Designing a nanobody against a DNA-binding protein from Pseudomonadota

The target, a DNA-binding protein from Pseudomonadota: MDTEGFDPQKLHGAPPLMPWPKFAEWIGMGDEPIVVRTWLDRGYLPSQKVGKRTMVNVALLHQQLLEQEWTL

The starting nanobody: EVKLVESGGGLVQPGGSLRLSCAASGFTISNFAMGWYRQTPGKQRDLVADIDIGGSIAYGDSVKGRFTISRDNTKNTVYLQMNSLKPEDTAVYYCAAFLLSREMYFYWGQGTQVTVSS

Structure prediction before any mutation:
Amino acid sequence: MDTEGFDPQKLHGAPPLMPWPKFAEWIGMGDEPIVVRTWLDRGYLPSQKVGKRTMVNVALLHQQLLEQEWTL
Amino acid sequence: EVKLVESGGGLVQPGGSLRLSCAASGFTISNFAMGWYRQTPGKQRDLVADIDIGGSIAYGDSVKGRFTISRDNTKNTVYLQMNSLKPEDTAVYYCAAFLLSREMYFYWGQGTQVTVSS
């Protein structure tokens, strides 16, 4: 079964920075951690390091998706 | 209807080669990052290869030097050339598409079986 696009309204109420495994669970991809990690390693999602942890910058993602025209 | 359809899988002897194709319909791949993942029973899908919209490529460590991903936007198709195949490459191979724009889009294909055995 194909996965449809992720609606940015689903990020409402999320913490501004999220450890990447929790982000995967948040978007319903908790069973595909390698895929989500690949997106981060390839730079497809906004991220930053906090200590040794890679964090998804959910605040920036939320802002960019809601304000973006055709690209991020 | 959005679809990704993998083809080219089959049974091959160790050391052999196969070429997988992934034909997209219902969308154009030109703005998508495209990739191949593989899965054996009871395990999570693992990265084989990923190619971004600019043509930059990443490979899984176990396939570097043996596999080559390519994309042909005019045919709306992504390919995986697999050389020097090993029994450990036996898996179902899935094509994937990812785009982050006004929304986050992510599509899988149905998979094609590759079996490397004598």
């Amino acid at each position: 079964m194909d996965t449809e696009g992720f609606d940015p309204q689903k990020l409402h109420g999320a913490p501004p920075l999220m450890p990447w495994p929790k982000f995967a669970e948040w978007i319903g991809m908790g069973d595909e951690p390698i895929v989500v990690r690949t997106w981060l390693d390839r730079g497809y999602l906004p991220s930053q390091k906090v200590g040794k942890r890679t964090m998804v910058n959910v605040a920036l993602l939320h802002q960019q998706l809601l304000e973006q025209e055709w690209t991020l | 209807e959005v679809k990704l359809v993998e083809s080219g899988g089959g049974l091959v002897q160790p050391g052999g080669s196969l070429r997988l194709s992934c034909a997209a319909s219902g969308f154009t791949i030109s703005n998508f990052a495209m990739g191949w993942y593989r899965q054996t029973p009871g395990k999570q899908r693992d990265l084989v290869a990923d190619i971004d919209i600019g043509g930059s490529i990443a490979y899984g460590d176990s396939v570097k030097g043996r596999f080559t991903i390519s994309r042909d936007n005019t045919k709306n198709t992504v390919y995986l050339q697999m050389n020097s195949l090993k029994p450990e490459d036996t898996a179902v191979y899935y094509c994937a598409a990812f785009l982050l724009s006004r929304e986050m889009y992510f599509y899988w294909g149905q998979g094609t079986q590759v079996t490397v055995s004598s």

Residues are numbered sequentially along each chain, not by an antibody scheme. The site centred on a target helix bearing V35, T38, W39 and R42, followed by a loop with Y44 and L45. Around it lay the acidic N-terminal stretch, which includes the aromatic F6, and a later helix with L61 and L65.

In the starting nanobody, D50 and D52 of CDR2 formed salt bridges with target R42, and A33 of CDR1 rested against target Y44. CDR3 covered hydrophobic surface with F98, L100, M104 and F106, while framework residues met the target around E32, V35 and T38. All structures and binding outcomes here are in silico predictions from a model's assessment of the interface, not measurements.

Round 1 made the change E103R in CDR3, which outperformed the starting design in silico. The glutamate had only grazed target L65. The arginine hydrogen-bonded to the backbone of target E4 and G5 and lay along G5, F6 and D7, while binder Y105 and Y107 gained contacts on the same stretch. A long, positive hydrogen-bond donor probably suited this acidic segment better than another acid did. The variant became the working design.

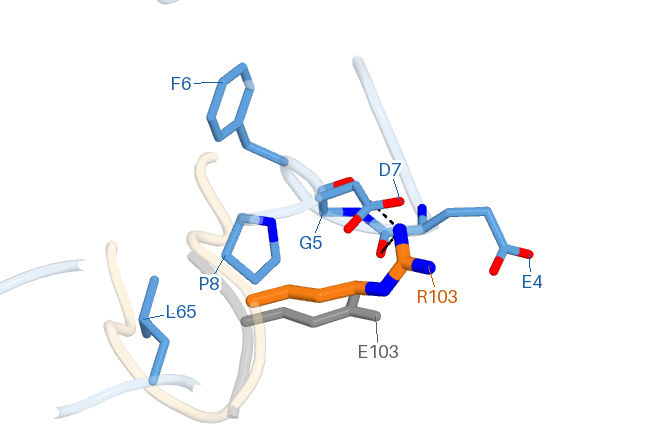
E103R, with the old side chain in gray, the new one in orange, and target residues including E4, G5, F6 and D7 in blue. The close-ups each come from a single predicted structure, whose polar contacts are dashed; the discussion ignores those that don't recur across predictions.

In round 2, M104Y in CDR3 underperformed the working design and was dropped. The methionine had touched target F6 and I27, with a backbone-to-backbone hydrogen bond to F6. With tyrosine, that bond moved to target G5, the I27 contact disappeared, and binder R103 lost part of its hold. The rigid ring may have pushed the loop out of register.

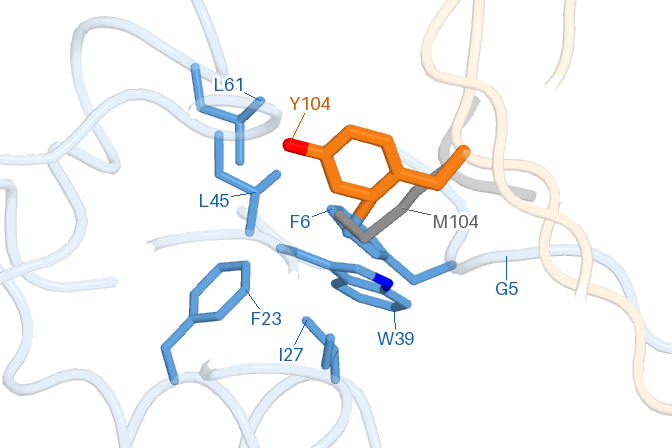
M104Y among target G5, F6, I27 and W39.

Round 3 tried S56D in CDR2, which performed on a par with the working design. The aspartate kept the backbone hydrogen bond to target R42 and added a salt bridge to it, but binder D52 lost its own. One ion pair seems simply to have replaced another, and serine stayed.

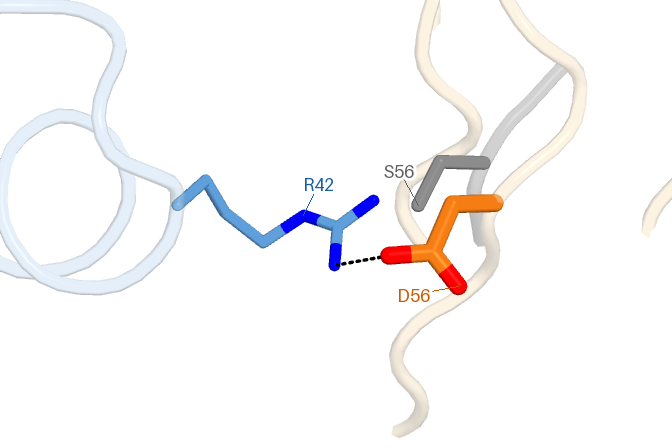
S56D beside target R42.

F98V, in CDR3, underperformed in silico in round 4. Like the phenylalanine, the valine contacted target W39 and Y44. However, binder L100 shifted from target L61 and L65 toward Y44 and L45, and binder R103 lost its hydrogen bond to target E4. The large ring, which was retained, probably filled space that kept the rest of the loop in position.

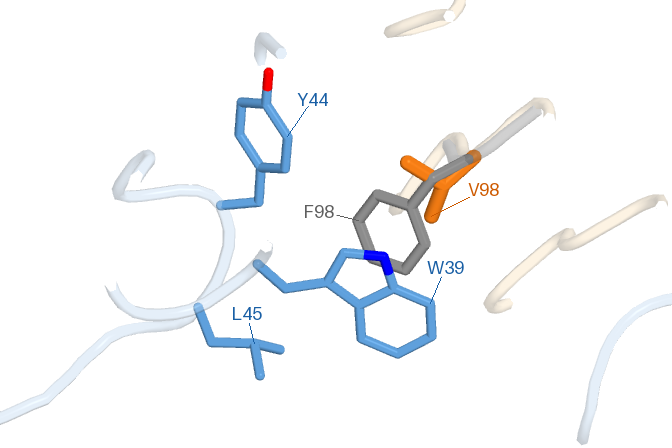
F98V with target W39, Y44 and L45.

Round 5 combined I57P in CDR2 with M104I in CDR3, and the pair outperformed the working design. Binder position 57 only brushed target R42, before and after. At 104, isoleucine preserved the backbone bond and packing with target F6, and touched W39 in place of I27. A branched hydrophobe may have fitted well between the aromatic rings, or proline may have stiffened CDR2, but neither change was tested alone. Both were carried forward.

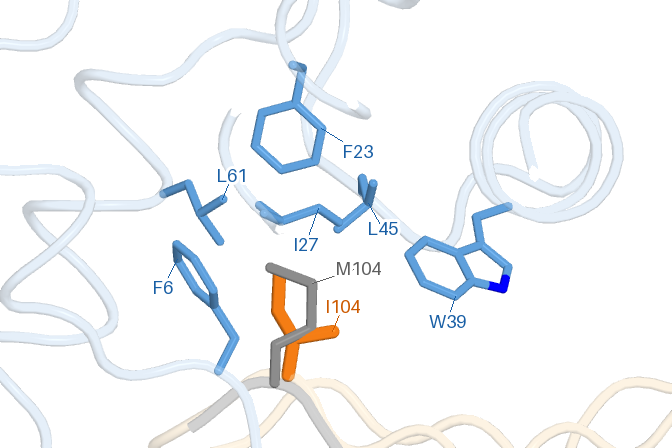
M104I among target F6, I27 and W39.

Round 6 paired S101N with R102L in CDR3, and this variant underperformed by a wide margin. Binder S101 had been in marginal contact with target L65 and Q68, while binder R102 had leaned on Q68 and made a backbone hydrogen bond to it. The variant could not be placed reliably on the target, so no new contacts explain the result. Both changes were discarded.

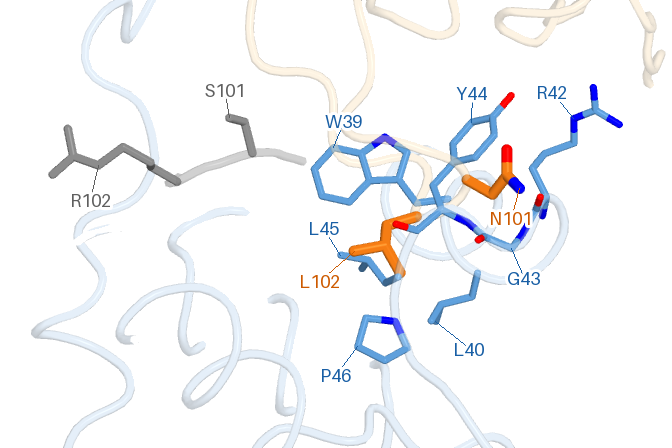
S101N and R102L, with the variant overlaid on the earlier design's pose, shown with target W39, R42, Y44 and L45.

In round 7, A58Y in CDR2 and L99S in CDR3 together outperformed the working design in silico. The tyrosine lay against target R42, as the alanine had. Binder L99 had lacked any stable contact, and serine just reached target L72. Elsewhere, binder Y37 gained target I34, binder L100 gained target L45, and binder R103 formed a salt bridge with target D7. An aromatic face can stack well on arginine, and serine may have removed unneeded hydrophobic surface, though their effects could not be separated. Both joined the working design.

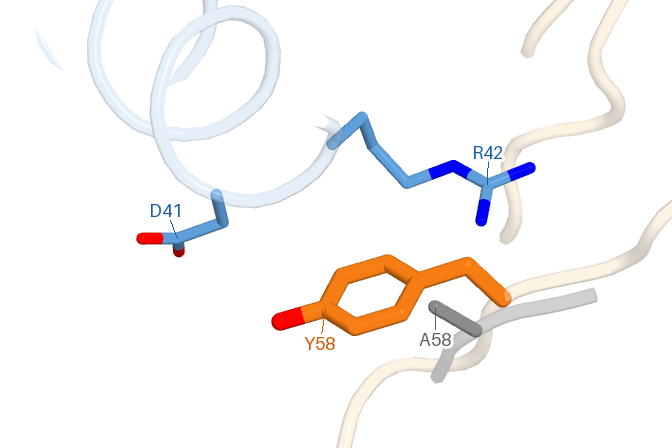
A58Y next to target D41 and R42.

Round 8 introduced A33M in CDR1, which underperformed heavily and was not kept. Methionine contacted target Y44 just as alanine had, so the contacts alone do not explain the drop. Possibly there was room beside that ring for little more than a methyl group.

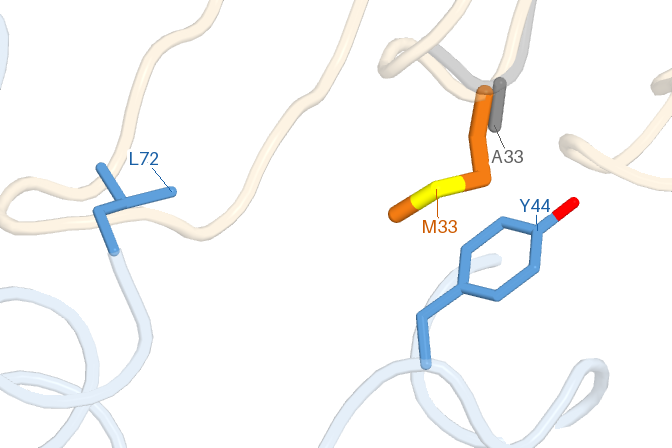
A33M with target Y44 and L72.

With D52V in CDR2, round 9 underperformed the working design. The aspartate had formed a salt bridge with target R42 and rested on Y44, whereas valine hardly reached either. The framework contacts also shifted, with binder Y37 moving from target I34 and V35 to T38. Removing a polar partner of target R42 was the likely cost, and aspartate remained.

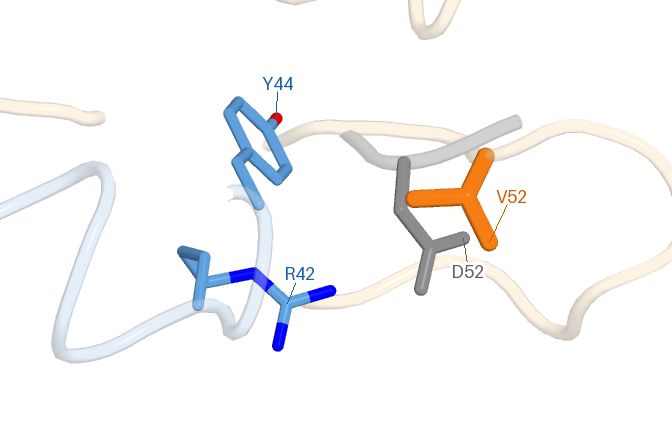
D52V beside target R42 and Y44.

Round 10 returned to CDR1 with A33I, which greatly underperformed in silico. Isoleucine still met target Y44, but the framework contacts rearranged and binder R45 lost its salt bridge with target E32. A flexible and a branched replacement had now both fared badly, suggesting that size was the problem. Alanine stayed.

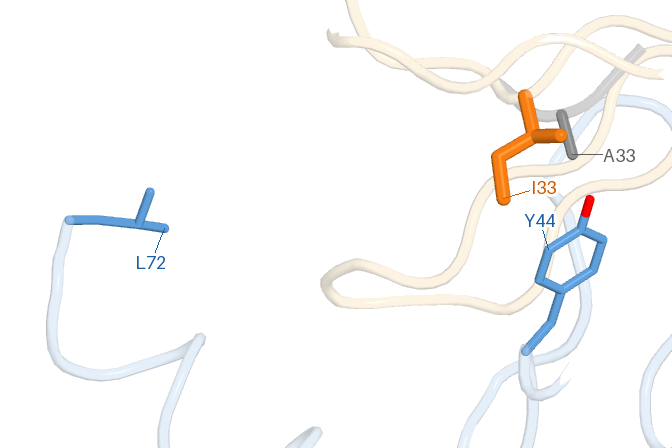
A33I with target Y44 and L72.

Round 11 made two CDR3 changes, F98I and R103M, and the result underperformed sharply. Isoleucine kept target W39 but lost Y44 and L72. Methionine still lay along target F6, D7 and P8, but could not supply the hydrogen bonds to E4 and G5 or the salt bridge to D7. The loss of aromatic bulk, of polar contacts or of both could have been responsible. Neither change was adopted.

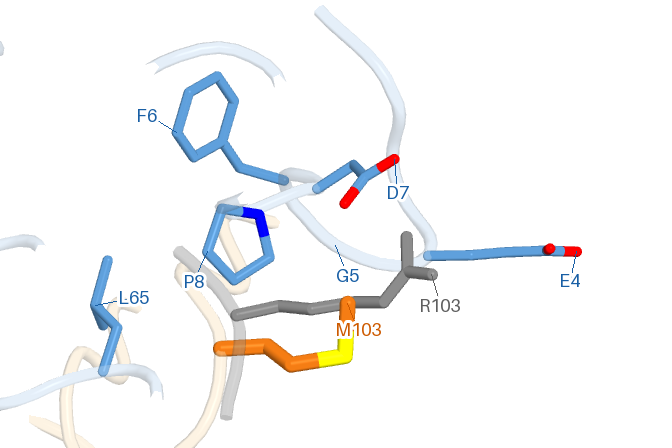
R103M along target E4, G5, F6, D7 and P8.

In round 12, I104N and Y105F in CDR3 underperformed the working design and were set aside. The isoleucine had contacted target F6, W39 and L65, with its backbone bonded to F6, while asparagine merely skimmed G5. The ring at binder position 105 left target E4 for F6 and W39, and binder R103 lost its hold on target G5. One reading is that the polar asparagine withdrew from the hydrophobic patch and its neighbour moved in, distorting the loop.

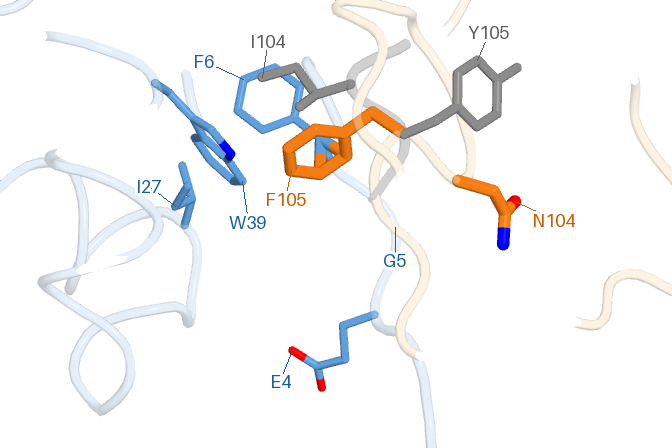
I104N and Y105F, with the old binder overlaid on the new pose, near target E4, G5, F6 and W39.

Round 13 tested S101M with I104L, again in CDR3, and the combination underperformed in silico. The serine had lightly touched target L65, Q68 and W70, and methionine found no lasting partner. Leucine kept the backbone bond to target F6 and the contact with W39, but its side chain met M1 instead of F6 and L65. Binder R103 also lost its hydrogen bond to target G5. Side-chain shape at 104 may have mattered, although the methionine could equally have contributed. The working design was unchanged.

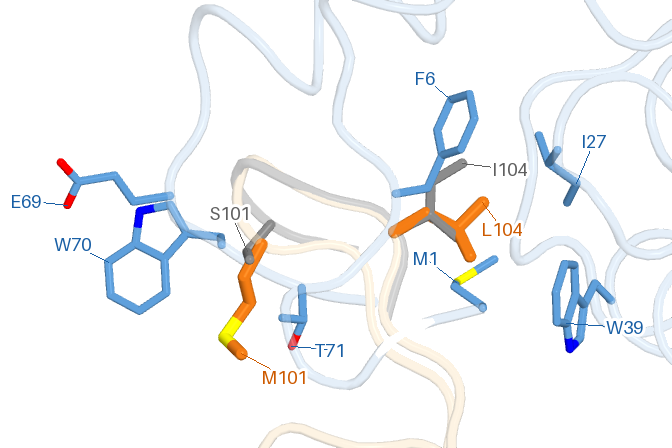
S101M and I104L with target M1, F6, W39 and W70.

The CDR3 changes of round 14, R102I and Y105H, underperformed by a large margin. The arginine had rested against target E69 and the tyrosine against target E4 and G5, but their replacements made only glancing contacts. Binder R103 lost its salt bridge to target D7, and binder L100 lost target L45. Removing a positive charge near an acidic surface may have hurt, as may shrinking the ring. Both changes were dropped.

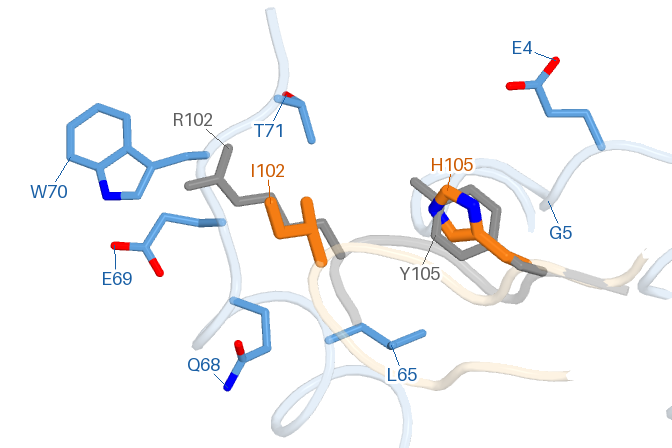
R102I and Y105H with target E4, G5, L65, Q68 and E69.

Round 15 brought D50Q in CDR2, which underperformed severely in silico. The aspartate had formed a salt bridge with target R42, hydrogen-bonded to Y44, and sat against T38 and Y44. With glutamine, no dependable pose emerged. A short, charged side chain appeared important here, though the longer, neutral glutamine altered both properties at once. Aspartate was retained.

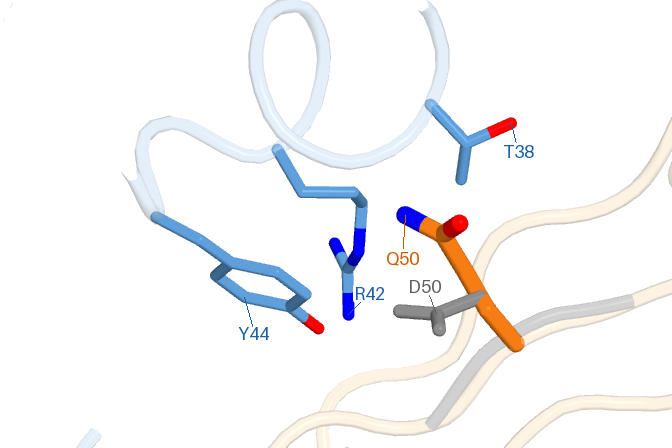
D50Q, with the variant overlaid on the earlier design's pose, beside target T38, R42 and Y44.

In round 16, D52Y in CDR2 roughly matched the working design and was not adopted. Tyrosine gave up the salt bridge with target R42 and the contact with Y44, but hydrogen-bonded to both the side chain and backbone of R42 and lay against R42 and L72. The framework contacts shifted much as they had with D52V, and binder R45 lost its salt bridge to target E32. The new hydrogen bonds, which valine could not offer, plausibly offset the losses.

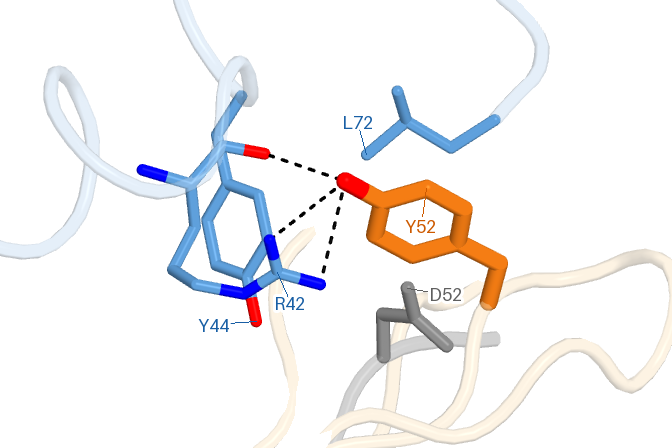
D52Y with target R42, Y44 and L72.

The best design overall was the one from round 7, carrying I57P, A58Y, L99S, E103R and M104I. It far outperformed the starting nanobody in silico, and its interface was predicted with moderate confidence.

Its sequence: EVKLVESGGGLVQPGGSLRLSCAASGFTISNFAMGWYRQTPGKQRDLVADIDIGGSPYYGDSVKGRFTISRDNTKNTVYLQMNSLKPEDTAVYYCAAFSLSRRIYFYWGQGTQVTVSS

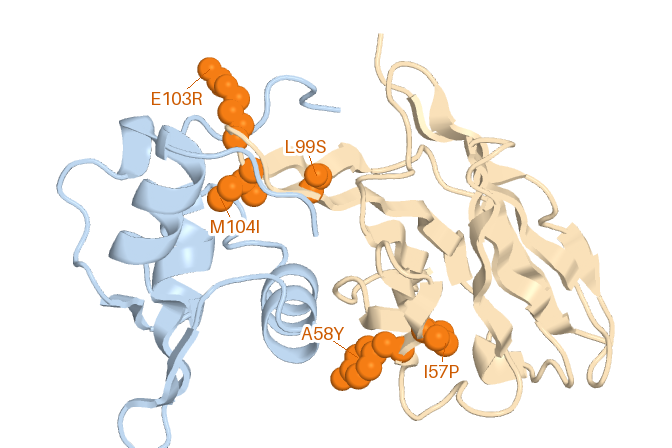
The whole final complex, with the target in pale blue, the binder in pale orange, and side chains that differ from the start as orange spheres.

Around target R42 and Y44, the predictions favored a binder with aspartate at 50, a small alanine at 33, and a side chain at 52 able to make polar contact with the arginine, either aspartate or tyrosine. Over the hydrophobic surface formed by target F6, W39 and nearby leucines, they favored phenylalanine at binder position 98 and a nonaromatic hydrophobe such as isoleucine at 104, its backbone bonded to target F6. Binder L100 and F106 also covered this surface but were never varied. Along the target's acidic N-terminal stretch, they favored arginine at binder position 103, the only gain traced to a single change. Binder P57, Y58, S99 and I104 were favored as members of pairs.

The predictions argued against added bulk at binder position 33, glutamine at 50, valine at 52 or 98, and tyrosine at 104, and an extra acid at 56 offered nothing. Paired changes that disturbed binder S101, R102 or Y105 all underperformed, most heavily when R102 gave way to a hydrophobic residue.